Scientist: What surface does this 75-residue minibinder cover on its target, a nitroreductase family deazaflavin-dependent oxidoreductase? These are the sequences.

Target: MSVDDAVARALDIGPESSPVERTIDITTLGRRSGIPRRIEVWLHRVDGRWYLTGMPVHRDWYANLQANPRFVVHLKHGVTADLPATARPVDEPTRRRVITAVLDLQNQPEIAARVGGHQDLDEWLARSPLVEVVFDNRGEG

Starting binder: MMDEYEEVAFFLFKRYVKNNPEFDFTKEELEKYFKEFLKFLREKGLYKEGEEFSEGETFEIVEAIKEFLKKIKNQ

The predicted pose of the binder on its target:
Amino acid sequence: MSVDDAVARALDIGPESSPVERTIDITTLGRRSGIPRRIEVWLHRVDGRWYLTGMPVHRDWYANLQANPRFVVHLKHGVTADLPATARPVDEPTRRRVITAVLDLQNQPEIAARVGGHQDLDEWLARSPLVEVVFDNRGEG
Amino acid sequence: MMDEYEEVAFFLFKRYVKNNPEFDFTKEELEKYFKEFLKFLREKGLYKEGEEFSEGETFEIVEAIKEFLKKIKNQ
Repeated sequence: MSVDDAVARALDIGPESSPVERTIDITTLGRRSGIPRRIEVWLHRVDGRWYLTGMPVHRDWYANLQANPRFVVHLKHGVTADLPATARPVDEPTRRRVITAVLDLQNQPEIAARVGGHQDLDEWLARSPLVEVVFDNRGEG
Repeated sequence: MMDEYEEVAFFLFKRYVKNNPEFDFTKEELEKYFKEFLKFLREKGLYKEGEEFSEGETFEIVEAIKEFLKKIKNQ
């Protein structure tokens, strides 16, 4: 299996994907320091597009991407690969659809128990960070 | 002013309490117990001052919340 095939498989996230399979790192540029910051986040895929989101609180990774939308996705499960990417803002209809899908997953009993209970949709819609992940060699032409 | 790690931890702590009504805390009690919870996280080596929160830490924090609140309930 080629590296390109392994990358495509790792990015082919769906409802049956495990938490481990969704787990990636990202490296963003610290908006104040200018220093690269690497953290672990979950990658989501909805309607064939990729997204980063999270709890409805301030998140440094989101602030960093607002200041500089270019970052790197680091695949680390099944394949090790560093993928240049750009964060794109998400319009309101798509935001609602994506966050609803994310919470449909996270409110499944097994996952909800591990993340501290039920996640409220209205709270996430109001305040959760959300960007689309666009991989730089796939549509920037 | 709370750093990112403390803000995420507080959100998870509030969420857990809200979803477990046996912990009928006032706002003052919630803030008091959260300050004690931060000490508990430090004792367990889970509090990472000044570092960005990584999403994989959510599971560990939630388990620590459960453990902490069990101690409070048994007092």

Colleague: It covers a strand and two loop regions. The binder's first helix lies along the target's loops at Met55 to Asp60 and Gly116 to Gln119. Its third helix and the preceding loop meet the target's strand around Glu40 to Trp42, and that helix continues past target Val115. All structures and outcomes here are computed, not measured.

Scientist: Each candidate alters the template, the best binder so far. The first has phenylalanine in place of Glu4, which salt-bridges target Arg59 and hydrogen-bonds to target Asp60, and tyrosine in place of Phe53, whose backbone bonds to that arginine. Is that a predicted gain or loss for binding?

Colleague: A large loss. Phe4 rests against the target's His58 and Asp60, Tyr53 only grazes the surface, and all those polar bonds disappear. Leaving target Arg59 without these partners may be costly, but either substitution could be responsible.

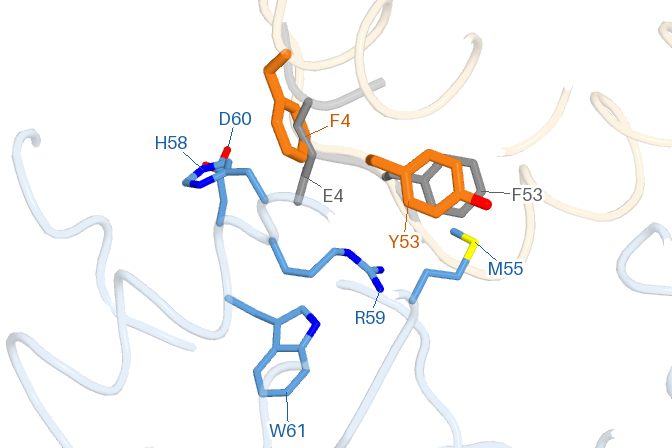
Phenylalanine in place of Glu4 and tyrosine in place of Phe53, with old side chains gray, new ones orange, and target residues including His58, Arg59 and Asp60 blue. Each close-up shows one of several predicted models, with close polar atoms joined by dashes; a bond that most other predictions lack is treated as absent in the text.

Scientist: Take aspartate in place of Glu55, which pairs backbones with the target's Glu40, touches its Val41 and salt-bridges its Arg59. Is predicted binding stronger or weaker?

Colleague: Stronger, and this becomes the template. Asp55 keeps those contacts, and also packs against target Trp42 and hydrogen-bonds to its backbone. Being one carbon shorter probably positions the carboxylate to serve both the strand and the arginine.

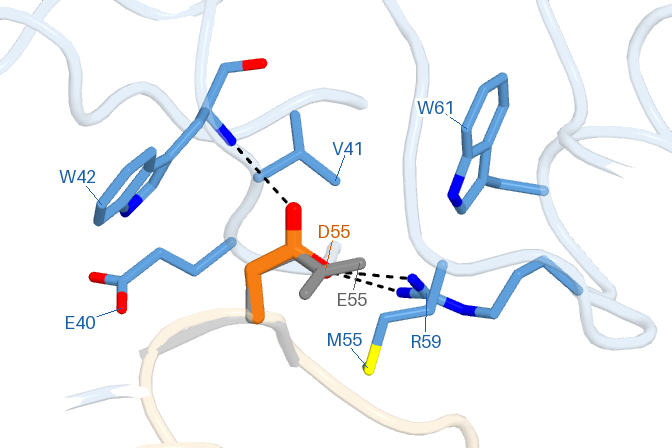
Aspartate in place of Glu55, with target Glu40, Val41, Trp42 and Arg59.

Scientist: With proline in place of Tyr16, which lies against target Gly116, is the binder predicted to hold more strongly?

Colleague: No, it appears to bind more weakly, so the tyrosine stays. Pro16 still touches that glycine, while nearby contacts shift. Proline lacks a backbone amide hydrogen and may distort the first helix.

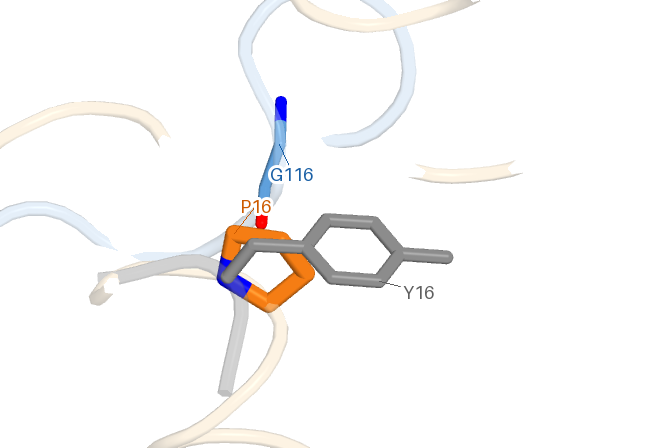
Proline in place of Tyr16, with target Gly116.

Scientist: Arg15 hydrogen-bonds to the target's Gln119 and Val115 backbone. What would you expect histidine in place of Arg15 to do to binding?

Colleague: Probably nothing, so the template stands. His15 keeps a bond to target Gln119 and trades the Val115 backbone for those of Gly117 and His118, apparently an even exchange.

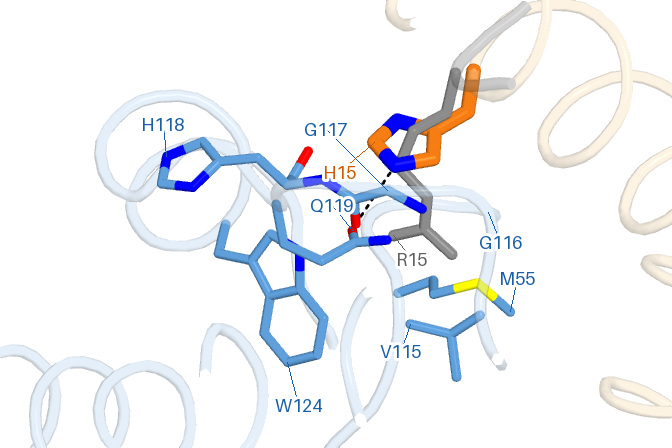
Histidine in place of Arg15, with target Val115 through Gln119.

Scientist: Consider arginine in place of Glu52, which touches the target's Ile39 and Asp60 and bonds to its Trp61 backbone, with glutamine in place of Asp55, the partner of target Trp42 and Arg59. A predicted gain or loss?

Colleague: A large loss. Arg52 salt-bridges target Asp60 but sits near the like charge of target Arg37. Gln55 loses both the Trp42 hydrogen bond and the Arg59 salt bridge. Removing two acids from this arginine-bearing patch plausibly hurts, though their shares are unclear.

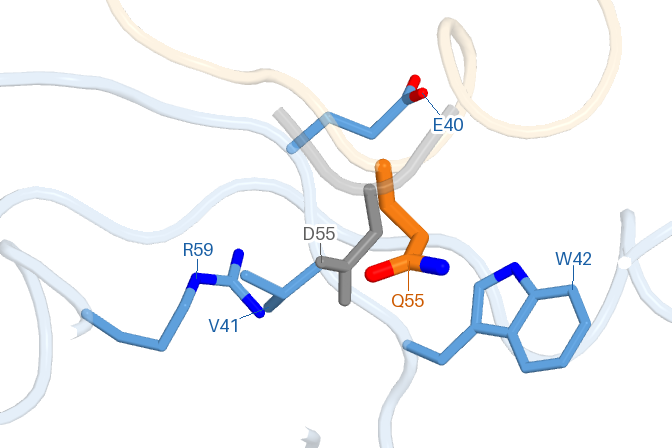
Glutamine in place of Asp55, with target Glu40, Val41, Trp42 and Arg59.

Scientist: Now tryptophan in place of Arg15, which bonds to target Val115 and Gln119, and methionine in place of Lys66, which grazes target Ala113. Stronger or weaker in the prediction?

Colleague: Weaker. Trp15 lies along the target's His118 to Asp120 and bonds to the His118 backbone, while Met66 makes no lasting contact. The bulky ring may suit this loop poorly, but the methionine could also matter.

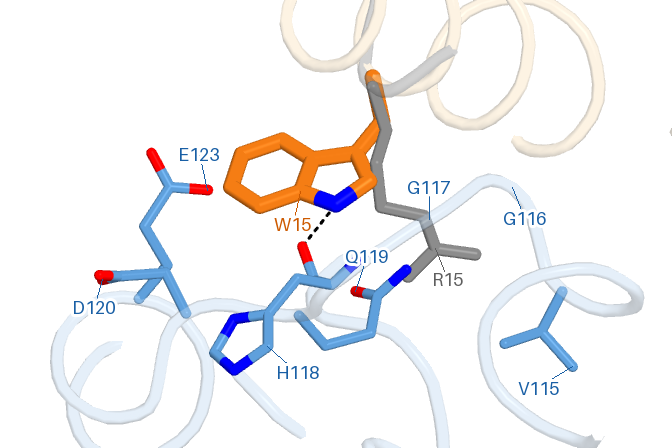
Tryptophan in place of Arg15, with target His118, Gln119 and Asp120.

Scientist: Does glutamate in place of Arg15, reversing the charge beside target Gln119, give stronger predicted binding?

Colleague: No, it appears comparable, and the arginine remains. Glu15 loses the hydrogen bonds and sits near target Glu123, another acid. Binder Lys18 gains a salt bridge to that residue, which may compensate.

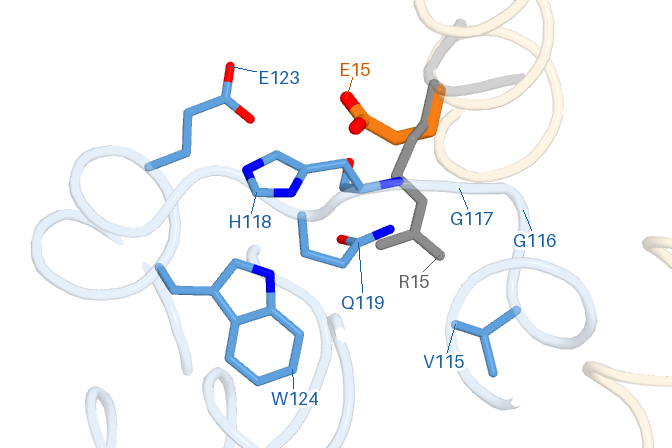
Glutamate in place of Arg15, with target Gln119 and Glu123.

Scientist: What would you expect from threonine in place of both Glu4 and Arg15, the partners of target Arg59 and Gln119 respectively?

Colleague: Probably no change in binding, and neither is kept. Thr4 hydrogen-bonds to target Asp60, while Thr15 only brushes its loop. Losing the salt bridge at position 4 may be offset by relieving the repulsion from Asp60.

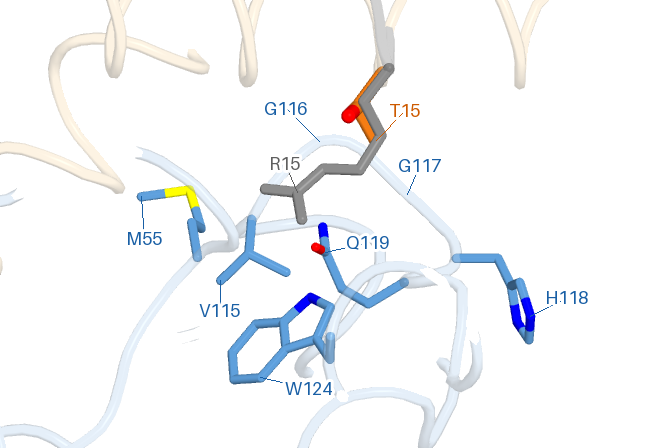
Threonine in place of Arg15, with target Gly116 through Gln119.

Scientist: Take aspartate in place of Phe53, whose backbone bonds to target Arg59, and histidine in place of Asp55, which links that arginine and the strand. Gain or loss, as modelled?

Colleague: A large loss. Asp53 forms its own salt bridge with target Arg59, but His55 merely touches target Glu40, and binder Glu52 and Ser54 lose hydrogen bonds too. A neighboring acid seemingly cannot make up for the disrupted strand pairing, although either substitution could cause that disruption.

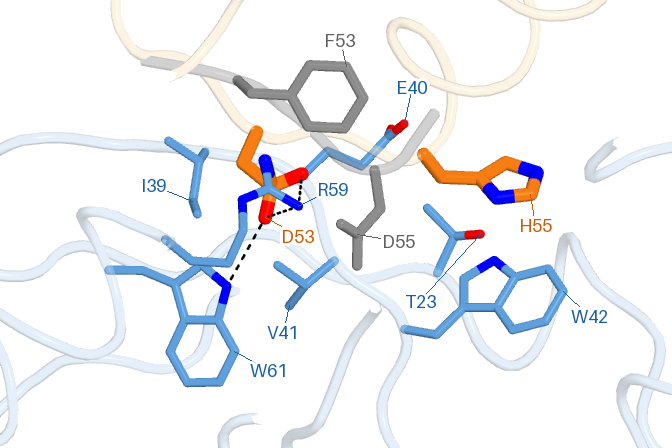
Aspartate in place of Phe53 and histidine in place of Asp55, with target Ile39, Glu40, Arg59 and Trp61.

Scientist: Next is aspartate in place of Asn19, which touches target Gly117 and bonds to the His118 backbone, with serine in place of Asp55, the partner of target Trp42 and Arg59. Stronger or weaker predicted binding?

Colleague: Weaker. Asp19 keeps the hydrogen bond but loses the packing, and Ser55 retains only the backbone pairing with target Glu40. Serine is probably too small to do the aspartate's work, though its effect is not isolated.

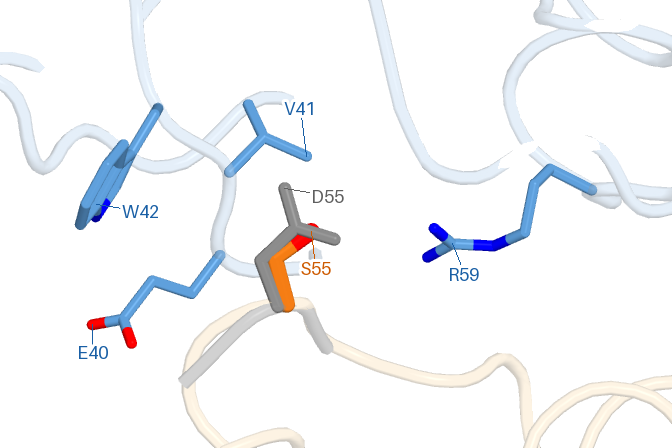
Serine in place of Asp55, with target Glu40, Val41, Trp42 and Arg59.

Scientist: Ile72 has no lasting contact with the target. Is valine in place of Ile72 predicted to bind more strongly?

Colleague: No, it appears comparable and is not adopted. Val72 is also away from the interface, where losing a methyl group likely matters little.

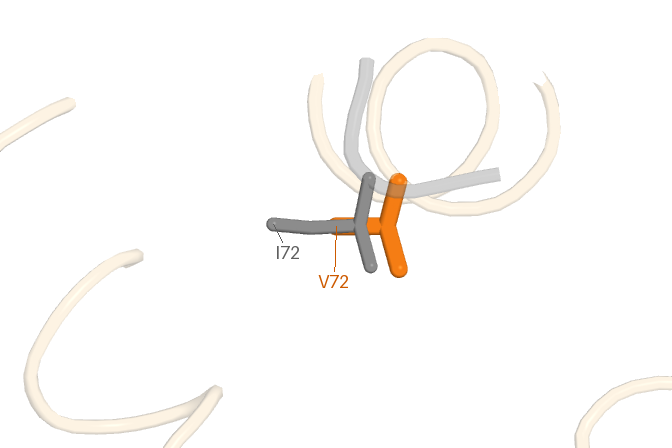
Valine in place of Ile72, with no target residue near enough to draw.

Scientist: What do you expect of serine in place of Glu4, beside target Arg59 and Asp60, plus methionine in place of Val8, which skims target Met55, Val57 and Arg59?

Colleague: Probably no effect on binding, so the template holds. Ser4 bonds to target Asp60, Met8 settles against all three neighbors, and binder Glu52 picks up a salt bridge to Arg59. Hydrogen bonds lost at binder Asn19 and Ser54 may cancel those gains.

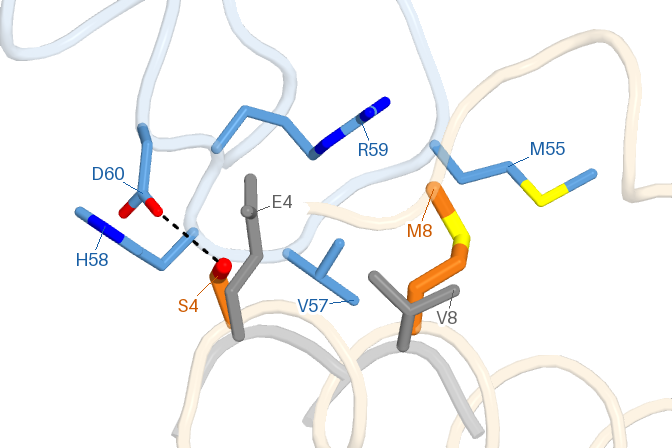
Serine in place of Glu4 and methionine in place of Val8, with target Met55, Val57, Arg59 and Asp60.

Scientist: And histidine in place of Glu4, target Arg59's partner, with tyrosine in place of Phe59, which rests on the target's Trp42, Arg114 and Val115? A predicted gain or loss?

Colleague: Neither, and both are set aside. His4 bonds to target His58 and Asp60, while binder Glu52 again pairs with Arg59. Tyr59 keeps the ring's contacts and adds target Pro19, so its hydroxyl seems to be accommodated.

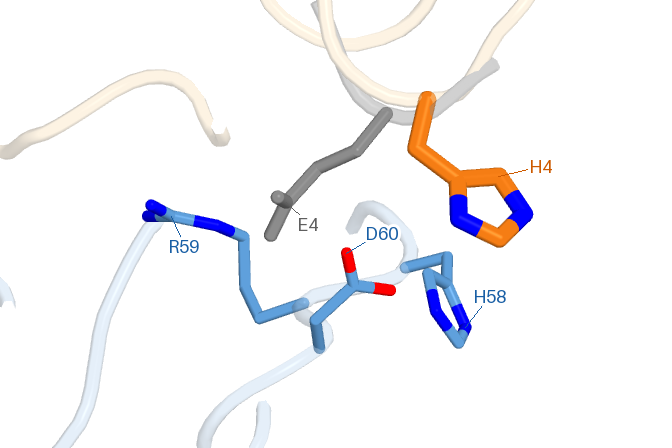
Histidine in place of Glu4, with target His58, Arg59 and Asp60.

Scientist: Consider isoleucine in place of Leu12, which touches target Met55, and asparagine in place of Arg15, which bonds to target Val115 and Gln119. Is modelled binding stronger or weaker?

Colleague: Stronger, and both enter the template. Ile12 still touches target Met55, Asn15 bonds to the target's His118 backbone, and binder Thr58 gains contact with target Trp42. Those new contacts also occur in candidates that do not improve, so they don't explain the gain, and neither substitution can be credited alone.

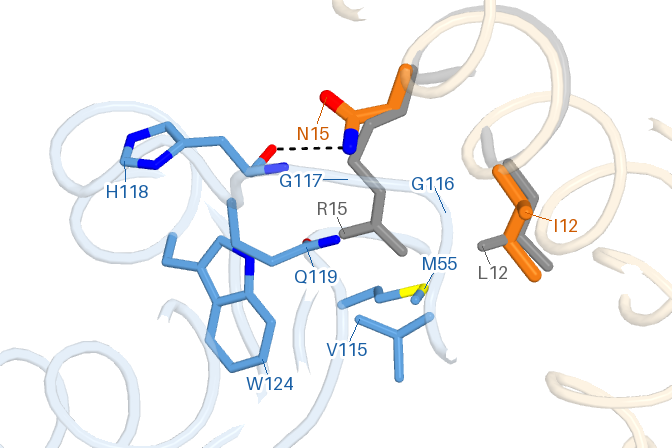
Isoleucine in place of Leu12 and asparagine in place of Arg15, with target Met55, Val115, His118 and Gln119.

Scientist: Leu30, in the second helix, makes no steady contact with the target. Does valine in place of Leu30 strengthen predicted binding?

Colleague: No, it appears comparable, and leucine stays. Val30 is likewise off the interface, and the fold presumably tolerates it.

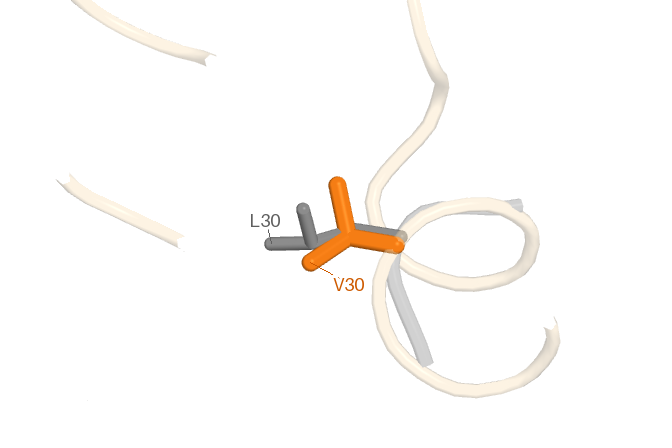
Valine in place of Leu30, with no target residue close enough to show.

Scientist: Phe11 lies on the target's Met55, Pro56 and Val57. What should tyrosine in place of Phe11 do to binding?

Colleague: Probably nothing, so the template is unchanged. Tyr11 keeps that packing and adds a hydrogen bond to target Glu123, which may be worth little more than the bonds to water it displaces.

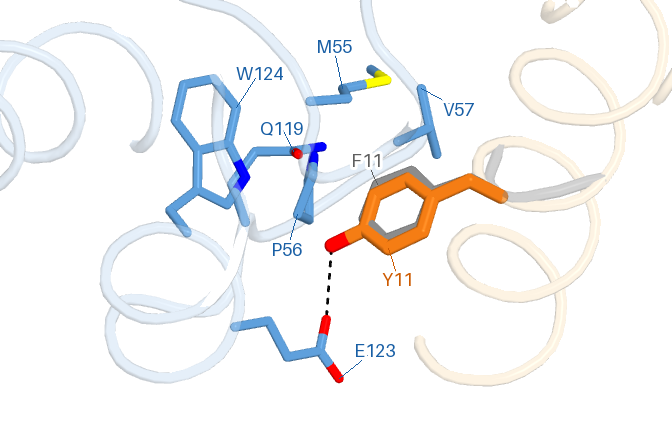
Tyrosine in place of Phe11, with target Met55, Pro56, Val57 and Glu123.

Scientist: Take arginine in place of Glu52, which contacts target Ile39, Asp60 and Trp61, with tyrosine in place of Asp55, bonded to target Glu40, Trp42 and Arg59. A predicted gain or loss?

Colleague: A loss. Arg52 only grazes target Arg37, Tyr55 keeps just the packing on target Trp42, and binder Phe53 and Ser54 lose their hydrogen bonds. Together the substitutions appear to loosen this loop's polar attachment.

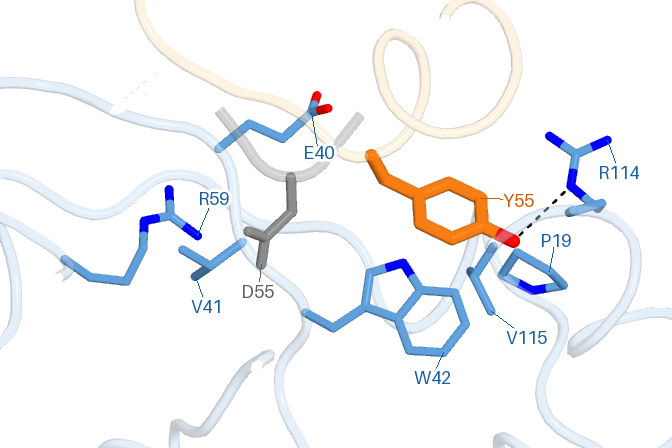
Tyrosine in place of Asp55, with target Glu40, Val41, Trp42 and Arg59.

Scientist: Which design is best overall?

Colleague: The one with isoleucine in place of Leu12, asparagine in place of Arg15 and aspartate in place of Glu55. It is predicted to bind far better than the starting binder, with a confidently modelled interface.

Final binder: MMDEYEEVAFFIFKNYVKNNPEFDFTKEELEKYFKEFLKFLREKGLYKEGEEFSDGETFEIVEAIKEFLKKIKNQ

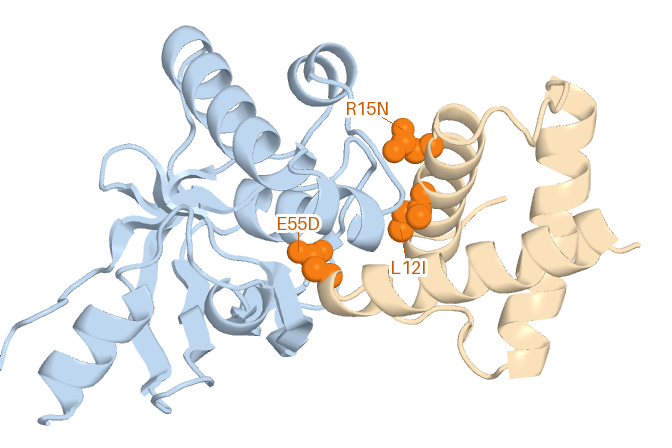
The final complex, with the target pale blue, the binder pale orange, and side chains that differ from the start as orange spheres.

Scientist: What does this target want from a binder?

Colleague: The predictions most clearly favor a short acid at binder position 55, bonding to the target's Trp42 backbone and Arg59, while binder residues 52 to 56 hydrogen-bond to the strand and neighboring loop. Every candidate that replaces Asp55 fares worse, although each carries a second substitution.

Nonpolar side chains at binder positions 8, 11 and 12 cover the target's Met55 to Val57, and binder Thr58, Phe59 and Val62 cover its Trp42 and Arg114 to Gly116. Either phenylalanine or tyrosine seems to suit positions 11 and 59. Position 4 appears to accept various polar residues that bond to target Asp60. Position 15 is tolerant too, with asparagine favored in combination with Ile12, and binder Asn19 joins it in bonding to the target's His118 backbone.

The predictions argue against proline at 16 and, less certainly because they come in pairs, against phenylalanine at 4, tryptophan at 15, arginine at 52, aspartate at 19 and replacing Phe53. Above all, they favor keeping the hydrogen bonds around the target's strand and Arg59 intact.